Editing a minibinder against a calcineurin-like phosphoesterase domain-containing protein from Lactobacillales

Target sequence: MEKIVILHTNDLHSHLENWPRIRRFLDQRKRENEKKEKTTTIAVDLGDFVDRWHPLSEATNGQENILLMNEVGYDAATIGNNEGVGNSKEELNHLYDHAEFDIILDNLFDKNTLQPPAWTKPYKIITTKHQTKIGLIAFTAPFPLTYNPNGGHTQSL

Starting binder: MSEDEVREVEIERTENNDFIVTVIDLDGKVESKKLTEEEFFKKLREAFREWFATEYEGYSGMVIMLDYLLRLILPDFF

Predicted structure:
């Protein structure tokens, strides 16, 4: 019978010191599952991979994190609060310029154009070798806006 | 780092229409449970209902319905 394997990461928050171990786990599991008949493996990141507290992430506006994700072969990713709120619109619009995976998000719209950003897809369907369809959808929570009258830390929450 | 940040989840439908759900974490901890088709879909519906009620209204930037399902199926893993 068919087996679906989901490899997922979330909330890594630019803790890149953990990345070599995480990468090794993902690579090893992908290799092992690829040997199995009637098995389909998908790899997804569920958001908050990037956090600009890390100097390398800050210096590259998060793009170094994206290059690391490319090495895994993720099928899709979505954004969390750190990507969606922790970046300016310009920074977020270019965060994924080098991504080799799809960004899935159905409820983010540009306030001026009323269209989704060009770097998103509302969903993705993965069809297995056995014709099973796996649908990927994602939504972001409402972005809370906290005004701090004593400083410019409205997004530091 | 917690095991909630990196996992492998396996969902297998057997010839008898039972479901085997397995979770493997970064440390190699493995938990598995076999469910009837009825049990699996009951827990899936419950996980969706709880996810929708909790995370959709919350401030999380990410909603993980799969995590709610796993906590219902394999409560001792967490």
């Amino acid at each position: 019978m068919e087996k679906i394997v989901i490899l997922h990461t979330n909330d890594l928050h630019s803790h890149l010191e953990n990345w070599p171990r995480i990468r090794r786990f993902l690579d090893q599991r992908k290799r092992e599952n690829e040997k199995k008949e009637k098995t389909t493996t998908i790899a997804v990141d569920l958001g908050d991979f990037v956090d600009r507290w890390h100097p390398l992430s800050e210096a590259t506006n998060g793009q170094e994190n994206i290059l690391l994700m490319n090495e895994v072969g993720y099928d899709a990713a979505t954004i969390g609060n750190n990507e969606g709120v922790g970046n300016s619109k310009e920074e977020l619009n270019h965060l994924y310029d080098h991504a080799e995976f799809d960004i899935i998000l159905d409820n983010l719209f540009d306030k001026n154009t009323l269209q989704p950003p060009a770097w998103t897809k509302p969903y993705k369907i993965i069809t297995t070798k056995h014709q099973t369809k796996i649908g990927l959808i994602a939504f972001t929570a409402p972005f809370p806006l906290t005004y701090n009258p004593n400083g410019g830390h409205t997004q530091s929450l | 780092m917690s095991e909630d940040e990196v996992r492998e989840v396996e969902i297998e439908r057997t010839e008898n229409n039972d479901f085997i759900v397995t979770v493997i974490d970064l440390d190699g901890k493995v938990e598995s449970k076999k469910l009837t088709e009825e049990e699996f879909f009951k827990k899936l519906r419950e996980a969706f209902r709880e996810w929708f009620a909790t995370e959709y209204e919350g401030y999380s930037g990410m909603v993980i319905m799969l995590d709610y399902l796993l906590r219902l199926i394999l409560p001792d893993f967490f």

All structures and binding outcomes here were computed from models of the complex, not measured.

1. Arg7Lys + Val9Ile was predicted to be neutral, so the starting binder remained the reference. Both positions lay in the binder's first strand, which paired with a target strand. Lys7 kept arginine's hydrogen bonds and packing with target His8, while Ile9 kept the backbone bond to target Ile6 and also touched His8. These conservative replacements left the pairing intact.

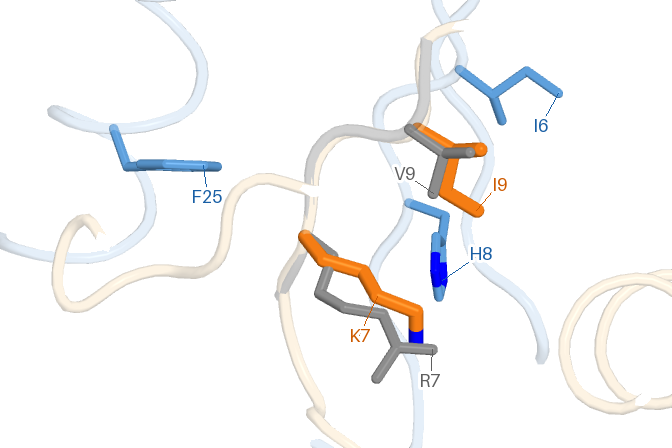
Arg7Lys + Val9Ile near target Ile6, His8 and Phe25, with old side chains in gray, new ones in orange and target residues in blue. These views use one predicted model apiece and draw its polar contacts as dashes; the text follows the consensus of the predictions, so the two can differ.

2. Glu10Arg + Ile64Leu was computed to be strongly unfavorable and was discarded. Glu10, in the first strand, had formed salt bridges with target Lys3 and Arg29. The binder now docked differently, and Arg10 held no lasting contact. Position 64, in the second helix, engaged the target neither before nor after, making charge reversal the likelier cause.

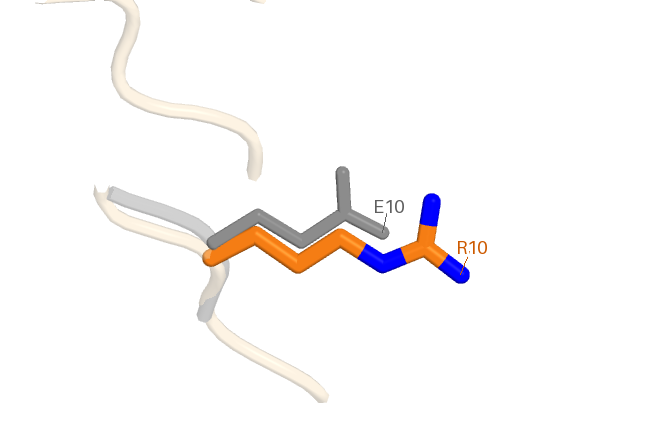
Glu10Arg, with the old binder superposed on the new pose and no target residue near enough to draw.

3. Val9Thr + Val63Gly ranked higher and became the reference. Threonine, branched like valine but bearing a hydroxyl, kept the backbone bond to target Ile6 and added a hydrogen bond to target His8. Position 63, in the second helix, made no stable contact either way. The binder shifted, bringing its Val6 against target Leu26 and its Tyr59 against target Pro142. Neither edit could be credited alone.

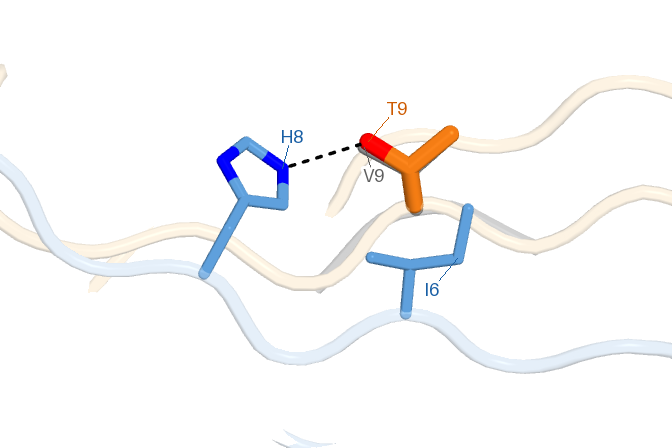
Val9Thr beside target Ile6 and His8.

4. Glu10Phe + Ile11Leu was strongly disfavored by the calculation and was dropped. Phe10 still lay against target Lys3 and Val5 but could form no salt bridges. Leu11 retained the backbone bond to target Ile4, yet the binder moved and its Arg13 lost the backbone bond to target Glu2. Nonpolar bulk apparently could not replace the charge.

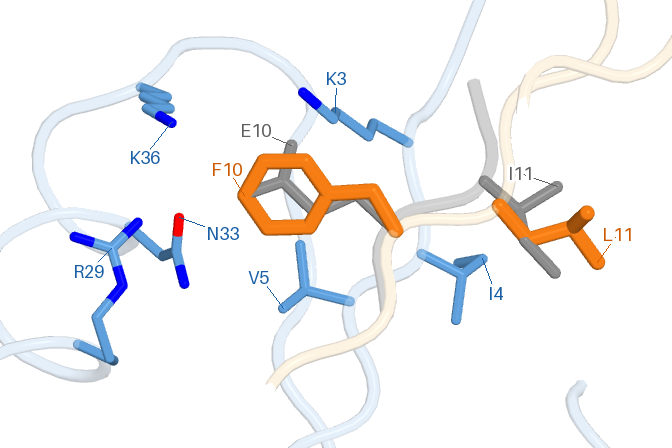
Glu10Phe + Ile11Leu with target Lys3, Ile4, Val5, Arg29, Asn33 and Lys36.

5. Glu5Leu + Glu10Arg was expected to hurt binding and was not kept. In the loop before the first strand, Leu5 preserved the backbone bond to target Asn10 and traded contact with target Leu12 for Asn18 and Ile22. Arg10 lost the salt bridges and sat near target Arg29 and Lys36, where repulsion between like charges plausibly explained the result.

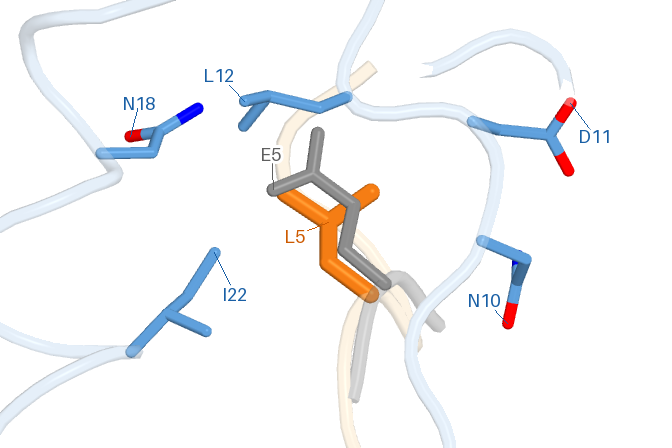
Glu5Leu among target Asn10, Asp11, Leu12, Asn18 and Ile22.

6. Thr9Ile + Ile64Leu ranked level with the reference, which stayed in place. Ile9 replaced the hydrogen bond to target His8 with packing, and Leu64 lost the contacts Ile64 had by now made with target Asn10 and Leu46. Gains elsewhere, including binder Met62 against target Phe139, may have compensated. The threonine hydroxyl did not appear essential.

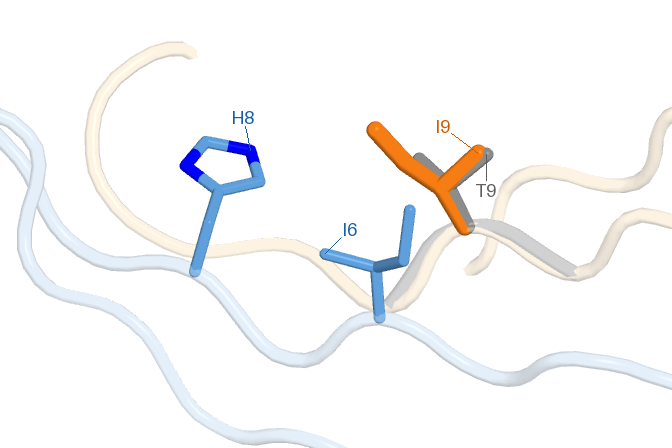
Thr9Ile beside target Ile6 and His8.

7. Glu8Gln + Arg13Asn was predicted to be deleterious and was rejected. Glu8, in the first strand, had formed a salt bridge with target Arg29 and a hydrogen bond with target Asn33. Gln8 hydrogen-bonded to both but lacked the charge, and binder Glu10 also lost its bridge to Arg29. At the strand's end, Asn13 gave up the backbone bond to target Glu2. Either edit could have contributed.

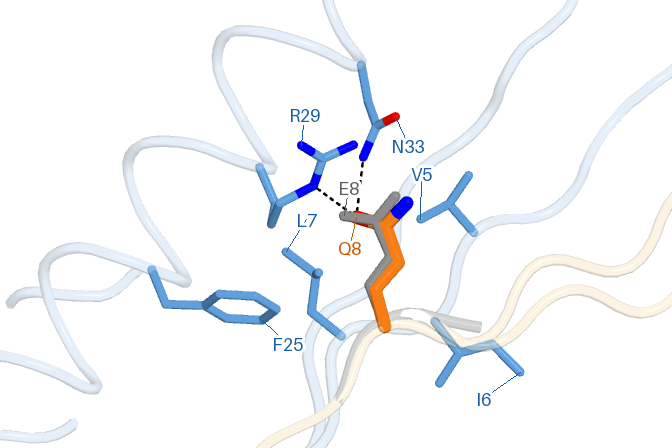
Glu8Gln with target Val5, Ile6, Leu7, Phe25, Arg29 and Asn33.

8. Glu8Asp + Asp25Val ranked far lower and was set aside. Asp8 kept the charge but lost all of glutamate's contacts, including those with target Val5, Leu7 and Arg29. In the second strand, Asp25 had only grazed target Phe25, and Val25 made no lasting contact. The binder shifted, and its Asp27 lost a salt bridge to target Arg21. Aspartate may have been too short for position 8.

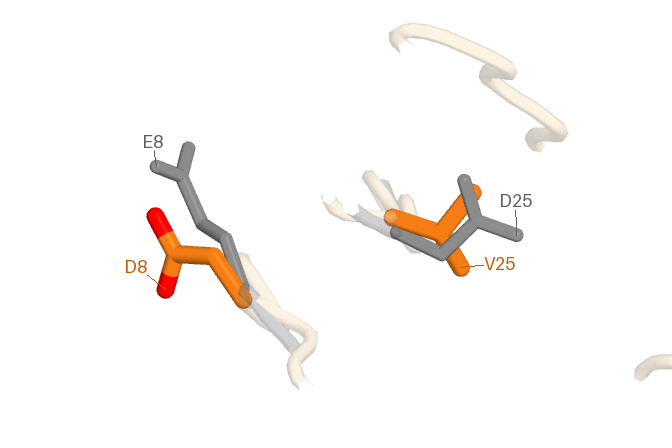
Glu8Asp + Asp25Val, with the old binder overlaid on the new pose and no target residue within drawing range.

9. Glu5Lys + Leu26Ile was computed to make little difference, leaving the reference unchanged. Lys5 kept the backbone bond to target Asn10 and exchanged contact with target Leu12 for packing and a hydrogen bond at Asp11. In the loop after the second strand, Ile26 retained target Arg21 and Phe25 and added Ile22. Position 5 evidently did not need a negative charge.

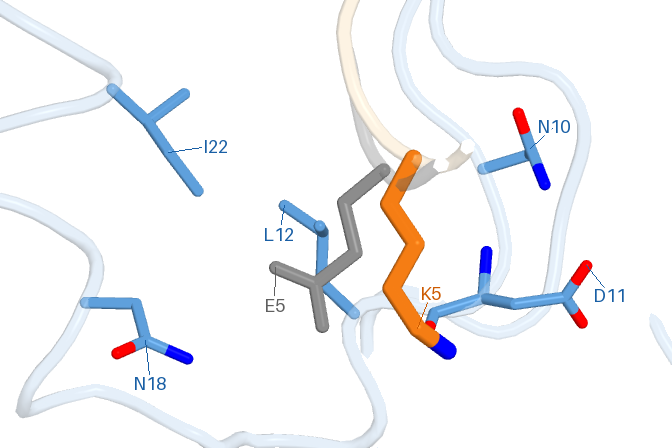
Glu5Lys among target Asn10, Asp11, Leu12, Asn18 and Ile22.

10. Arg7Lys + Glu10Lys was disfavored by the calculation and was not retained. The binder adopted another orientation, losing position 7's backbone bond to target His8 and position 10's salt bridges. Since Lys7 had been tolerated in step 1, suspicion fell on the positive charge introduced opposite target Lys3 and Arg29.

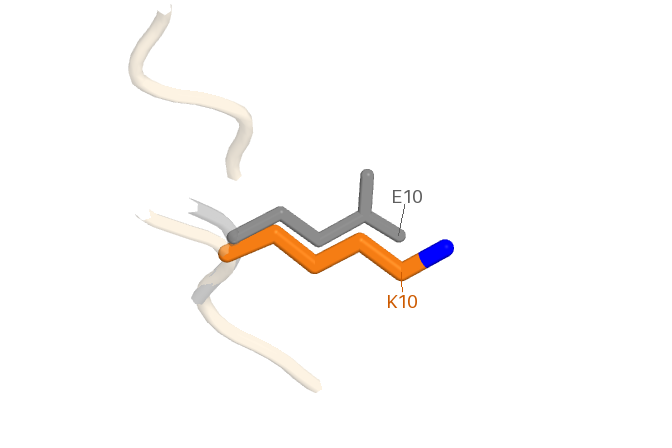
Glu10Lys, with the old binder superposed on the new pose and no target residue near enough to show.

11. Thr9Arg + Leu66Ile ranked lower, so the reference stood. Arg9 kept both the backbone bond to target Ile6 and a hydrogen bond to target His8. In the second helix, Leu66 had rested against His8, whereas Ile66 merely brushed Ile6, and binder Ile64 lost target Asn10. Looser helix packing was a possible cause, though the arginine's effect could not be separated.

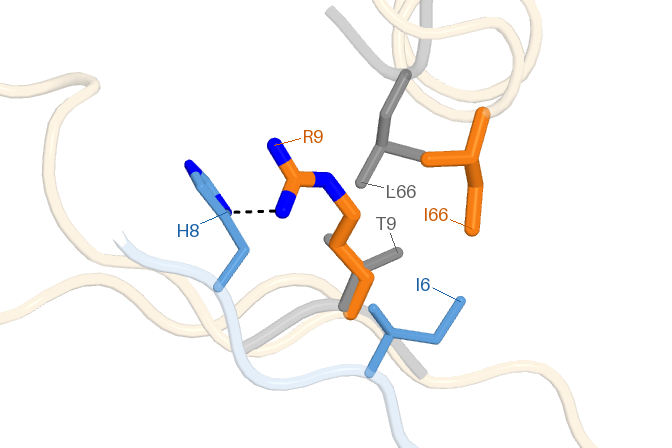
Thr9Arg + Leu66Ile beside target Ile6 and His8.

12. Arg7Tyr + Thr9Val was expected neither to help nor to hurt, and was not adopted. Tyr7 maintained the backbone bond and packing with target His8. Val9 lost the hydrogen bond to His8 but still paired with target Ile6. This suggested that position 7 mattered mainly through its backbone, and again that Thr9 alone might not explain step 3.

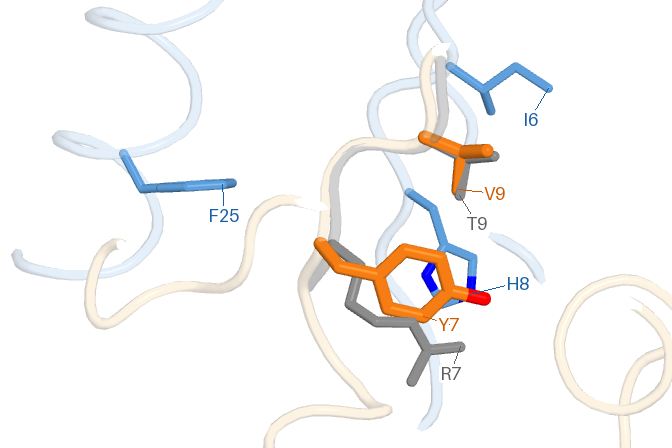
Arg7Tyr + Thr9Val near target Ile6, His8 and Phe25.

13. Glu5Arg + Glu12Lys was predicted to be strongly deleterious and was discarded. Arg5 reached target Asp11, much as Lys5 had, while Lys12 in the first strand lay against target Met1 and Lys3. The binder shifted, and its Glu10 exchanged the bridges to target Lys3 and Arg29 for one to Lys36. Added positive charge beside Lys3 may have disturbed this basic patch, although Arg5 could have shared the blame.

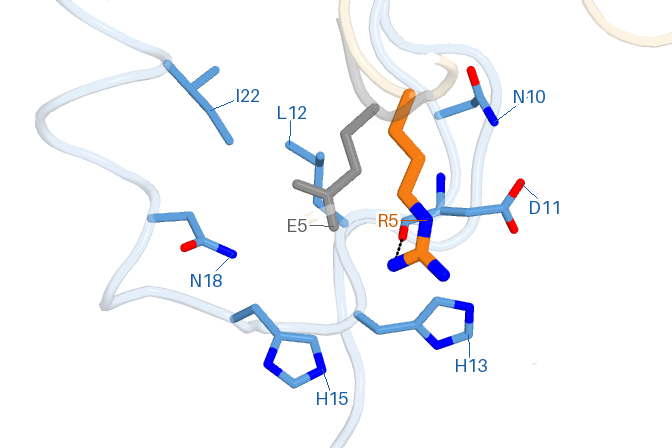
Glu5Arg with target Asn10, Asp11, Leu12, His13, His15, Asn18 and Ile22.

14. Tyr59Val + Ile64Tyr ranked about equal to the reference and did not replace it. Val59, in the loop before the second helix, lost tyrosine's contact with target Pro142. Tyr64 met target Asn10 and Leu46 as isoleucine had. The Pro142 contact seemed dispensable, and the larger ring brought no evident gain.

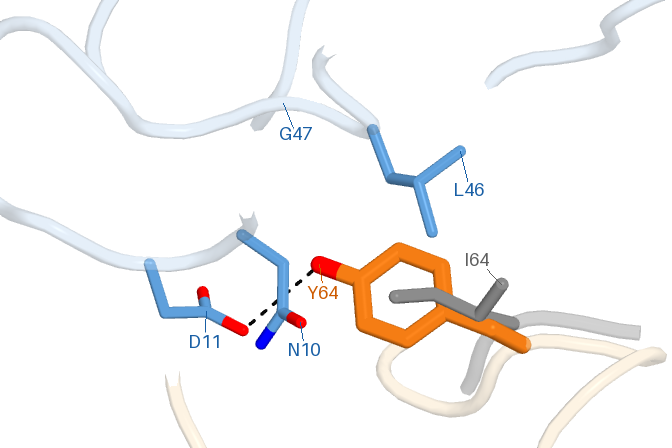
Ile64Tyr near target Asn10, Asp11, Leu46 and Gly47.

15. Glu5Gln + Leu66Met was computed to be favorable and became the reference. Gln5 kept the backbone bond to target Asn10 and added hydrogen bonds to Asn18 and the backbones of Asp11 and Leu12, along with packing against Ile22. Unlike a carboxylate, its amide could both donate and accept hydrogen bonds. Flexible Met66 reached target Leu46 as well as His8, and binder Met62 gained target Thr78 and Ala138. Either edit, or both, could have produced the gain.

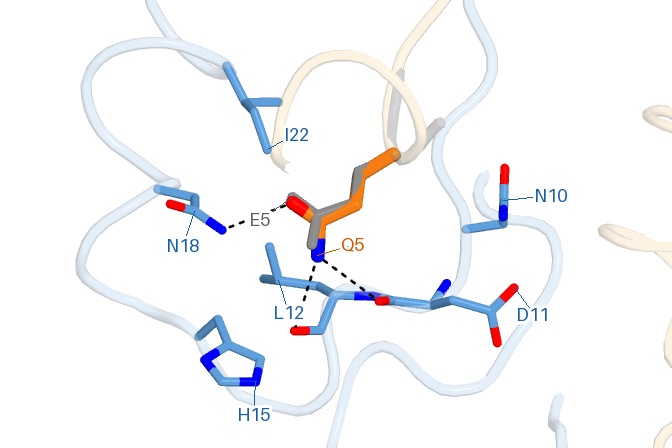
Glu5Gln among target Asn10, Asp11, Leu12, His15, Asn18 and Ile22.

16. Glu8Gln + Met62Gly was expected to hurt and was dropped. Gln8 retained the hydrogen bond to target Asn33, but positions 8 and 10 both lost their bridges to target Arg29, as in step 7. In the second helix, Met62 had lain against target Leu46, Thr78, Ala138 and Phe139, while glycine only skimmed Asp11. Lost charge pairing and lost packing were both plausible causes.

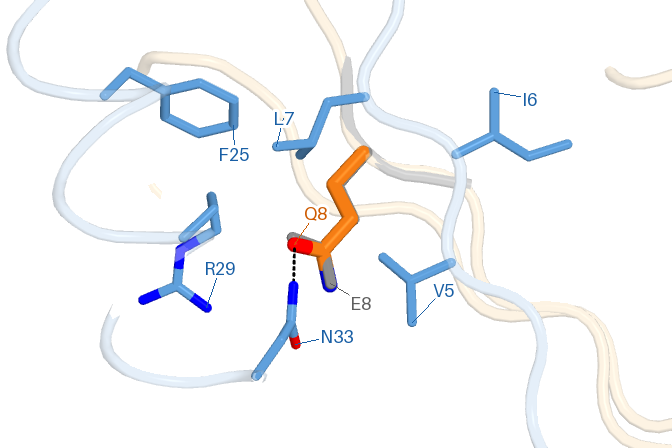
Glu8Gln with target Val5, Ile6, Leu7, Phe25, Arg29 and Asn33.

17. Thr9Gly + Glu10Leu ranked below the reference and was rejected. Gly9 still paired with target Ile6 but lost the hydrogen bond to His8, and binder Met66 left target His8 and Leu46. Leu10, like Phe10 earlier, touched target Lys3 and Val5 without salt bridges. Glycine's poor strand propensity may have added to that cost.

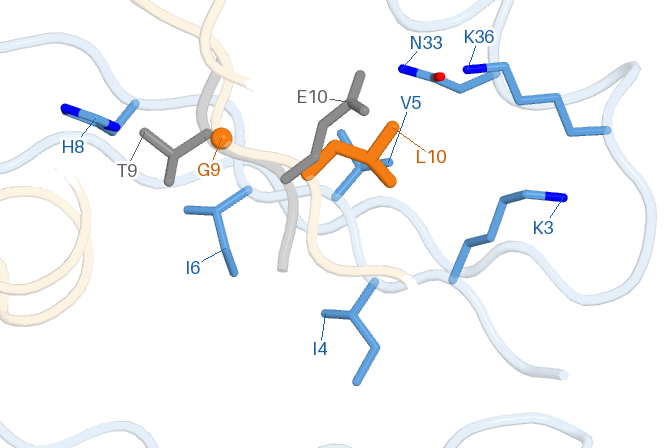
Glu10Leu + Thr9Gly with target Lys3, Ile4, Val5, Ile6, His8, Asn33 and Lys36.

18. Ile11Val + Arg13Met was predicted to be neutral, and the reference was kept. Val11 preserved the backbone bond to target Ile4, consistent with both branched side chains suiting a strand. Arg13 had by now only marginal contact with target Met1 and Glu2, as did Met13, so there was apparently little to lose.

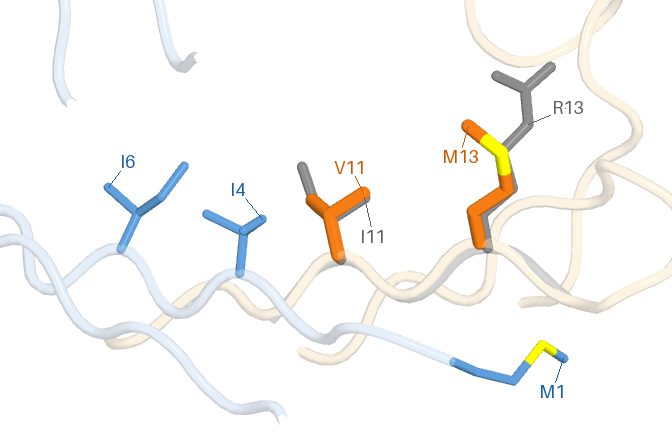
Ile11Val + Arg13Met near target Met1, Ile4 and Ile6.

19. Glu10Arg + Asp25Ser was computed to be unfavorable and was not carried forward. The binder settled in another orientation, with neither new residue holding on to the target. Asp25 had only brushed target Phe25, so the loss of Glu10's bridges to target Lys3 and Arg29 was the more probable explanation.

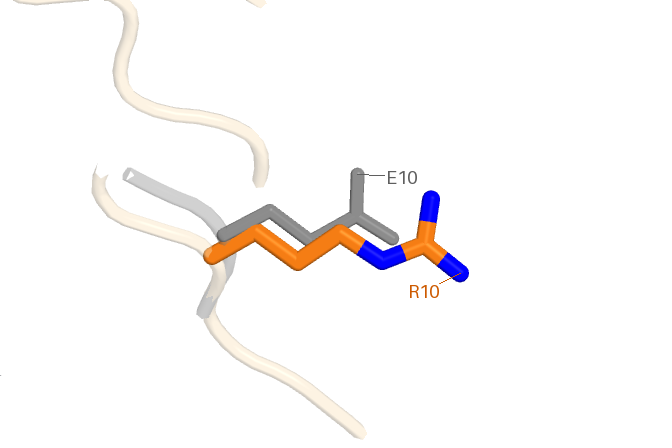
Glu10Arg, with the old binder overlaid on the new pose and no target residue close enough to appear.

The best design came from step 15 and carried Glu5Gln + Val9Thr + Val63Gly + Leu66Met. It ranked higher than the starting binder, and its interface was predicted with confidence.

Final binder: MSEDQVRETEIERTENNDFIVTVIDLDGKVESKKLTEEEFFKKLREAFREWFATEYEGYSGMGIMMDYLLRLILPDFF

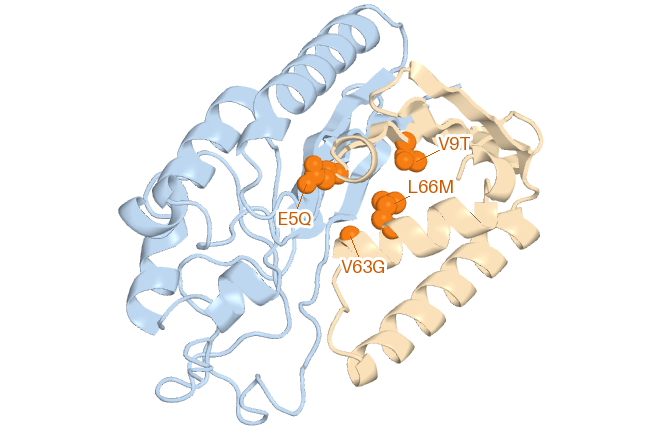
The whole final complex, with the target in pale blue, the binder in pale orange and side chains that differ from the start as orange spheres.

The predictions favored a binder that paired edge to edge with the target's first strand, through backbone bonds from binder positions 5, 7, 9 and 11 to target Asn10, His8, Ile6 and Ile4. Position 7 tolerated arginine, lysine or tyrosine, position 9 threonine, valine or isoleucine, and position 11 isoleucine or valine. At position 5, the best design had an amide able to bond with the target's Asp11–Leu12 loop and Asn18.

The clearest preference was for glutamate at binder positions 8 and 10, facing target Lys3 and Arg29. Every design that replaced either ranked lower, although each also carried another edit. Around this core, the favored model placed binder Val6, Ile24 and Leu26 against target Phe25, paired binder Asp27 with target Arg21, and set the long nonpolar side chains of binder Met62 and Met66 against the target surface around Leu46.

The calculations argued against basic or hydrophobic residues at binder position 10, and against shortening or neutralizing Glu8. With less certainty, they also disfavored lysine at 12, arginine at 5 or 9, glycine at 9 or 62, and isoleucine at 66.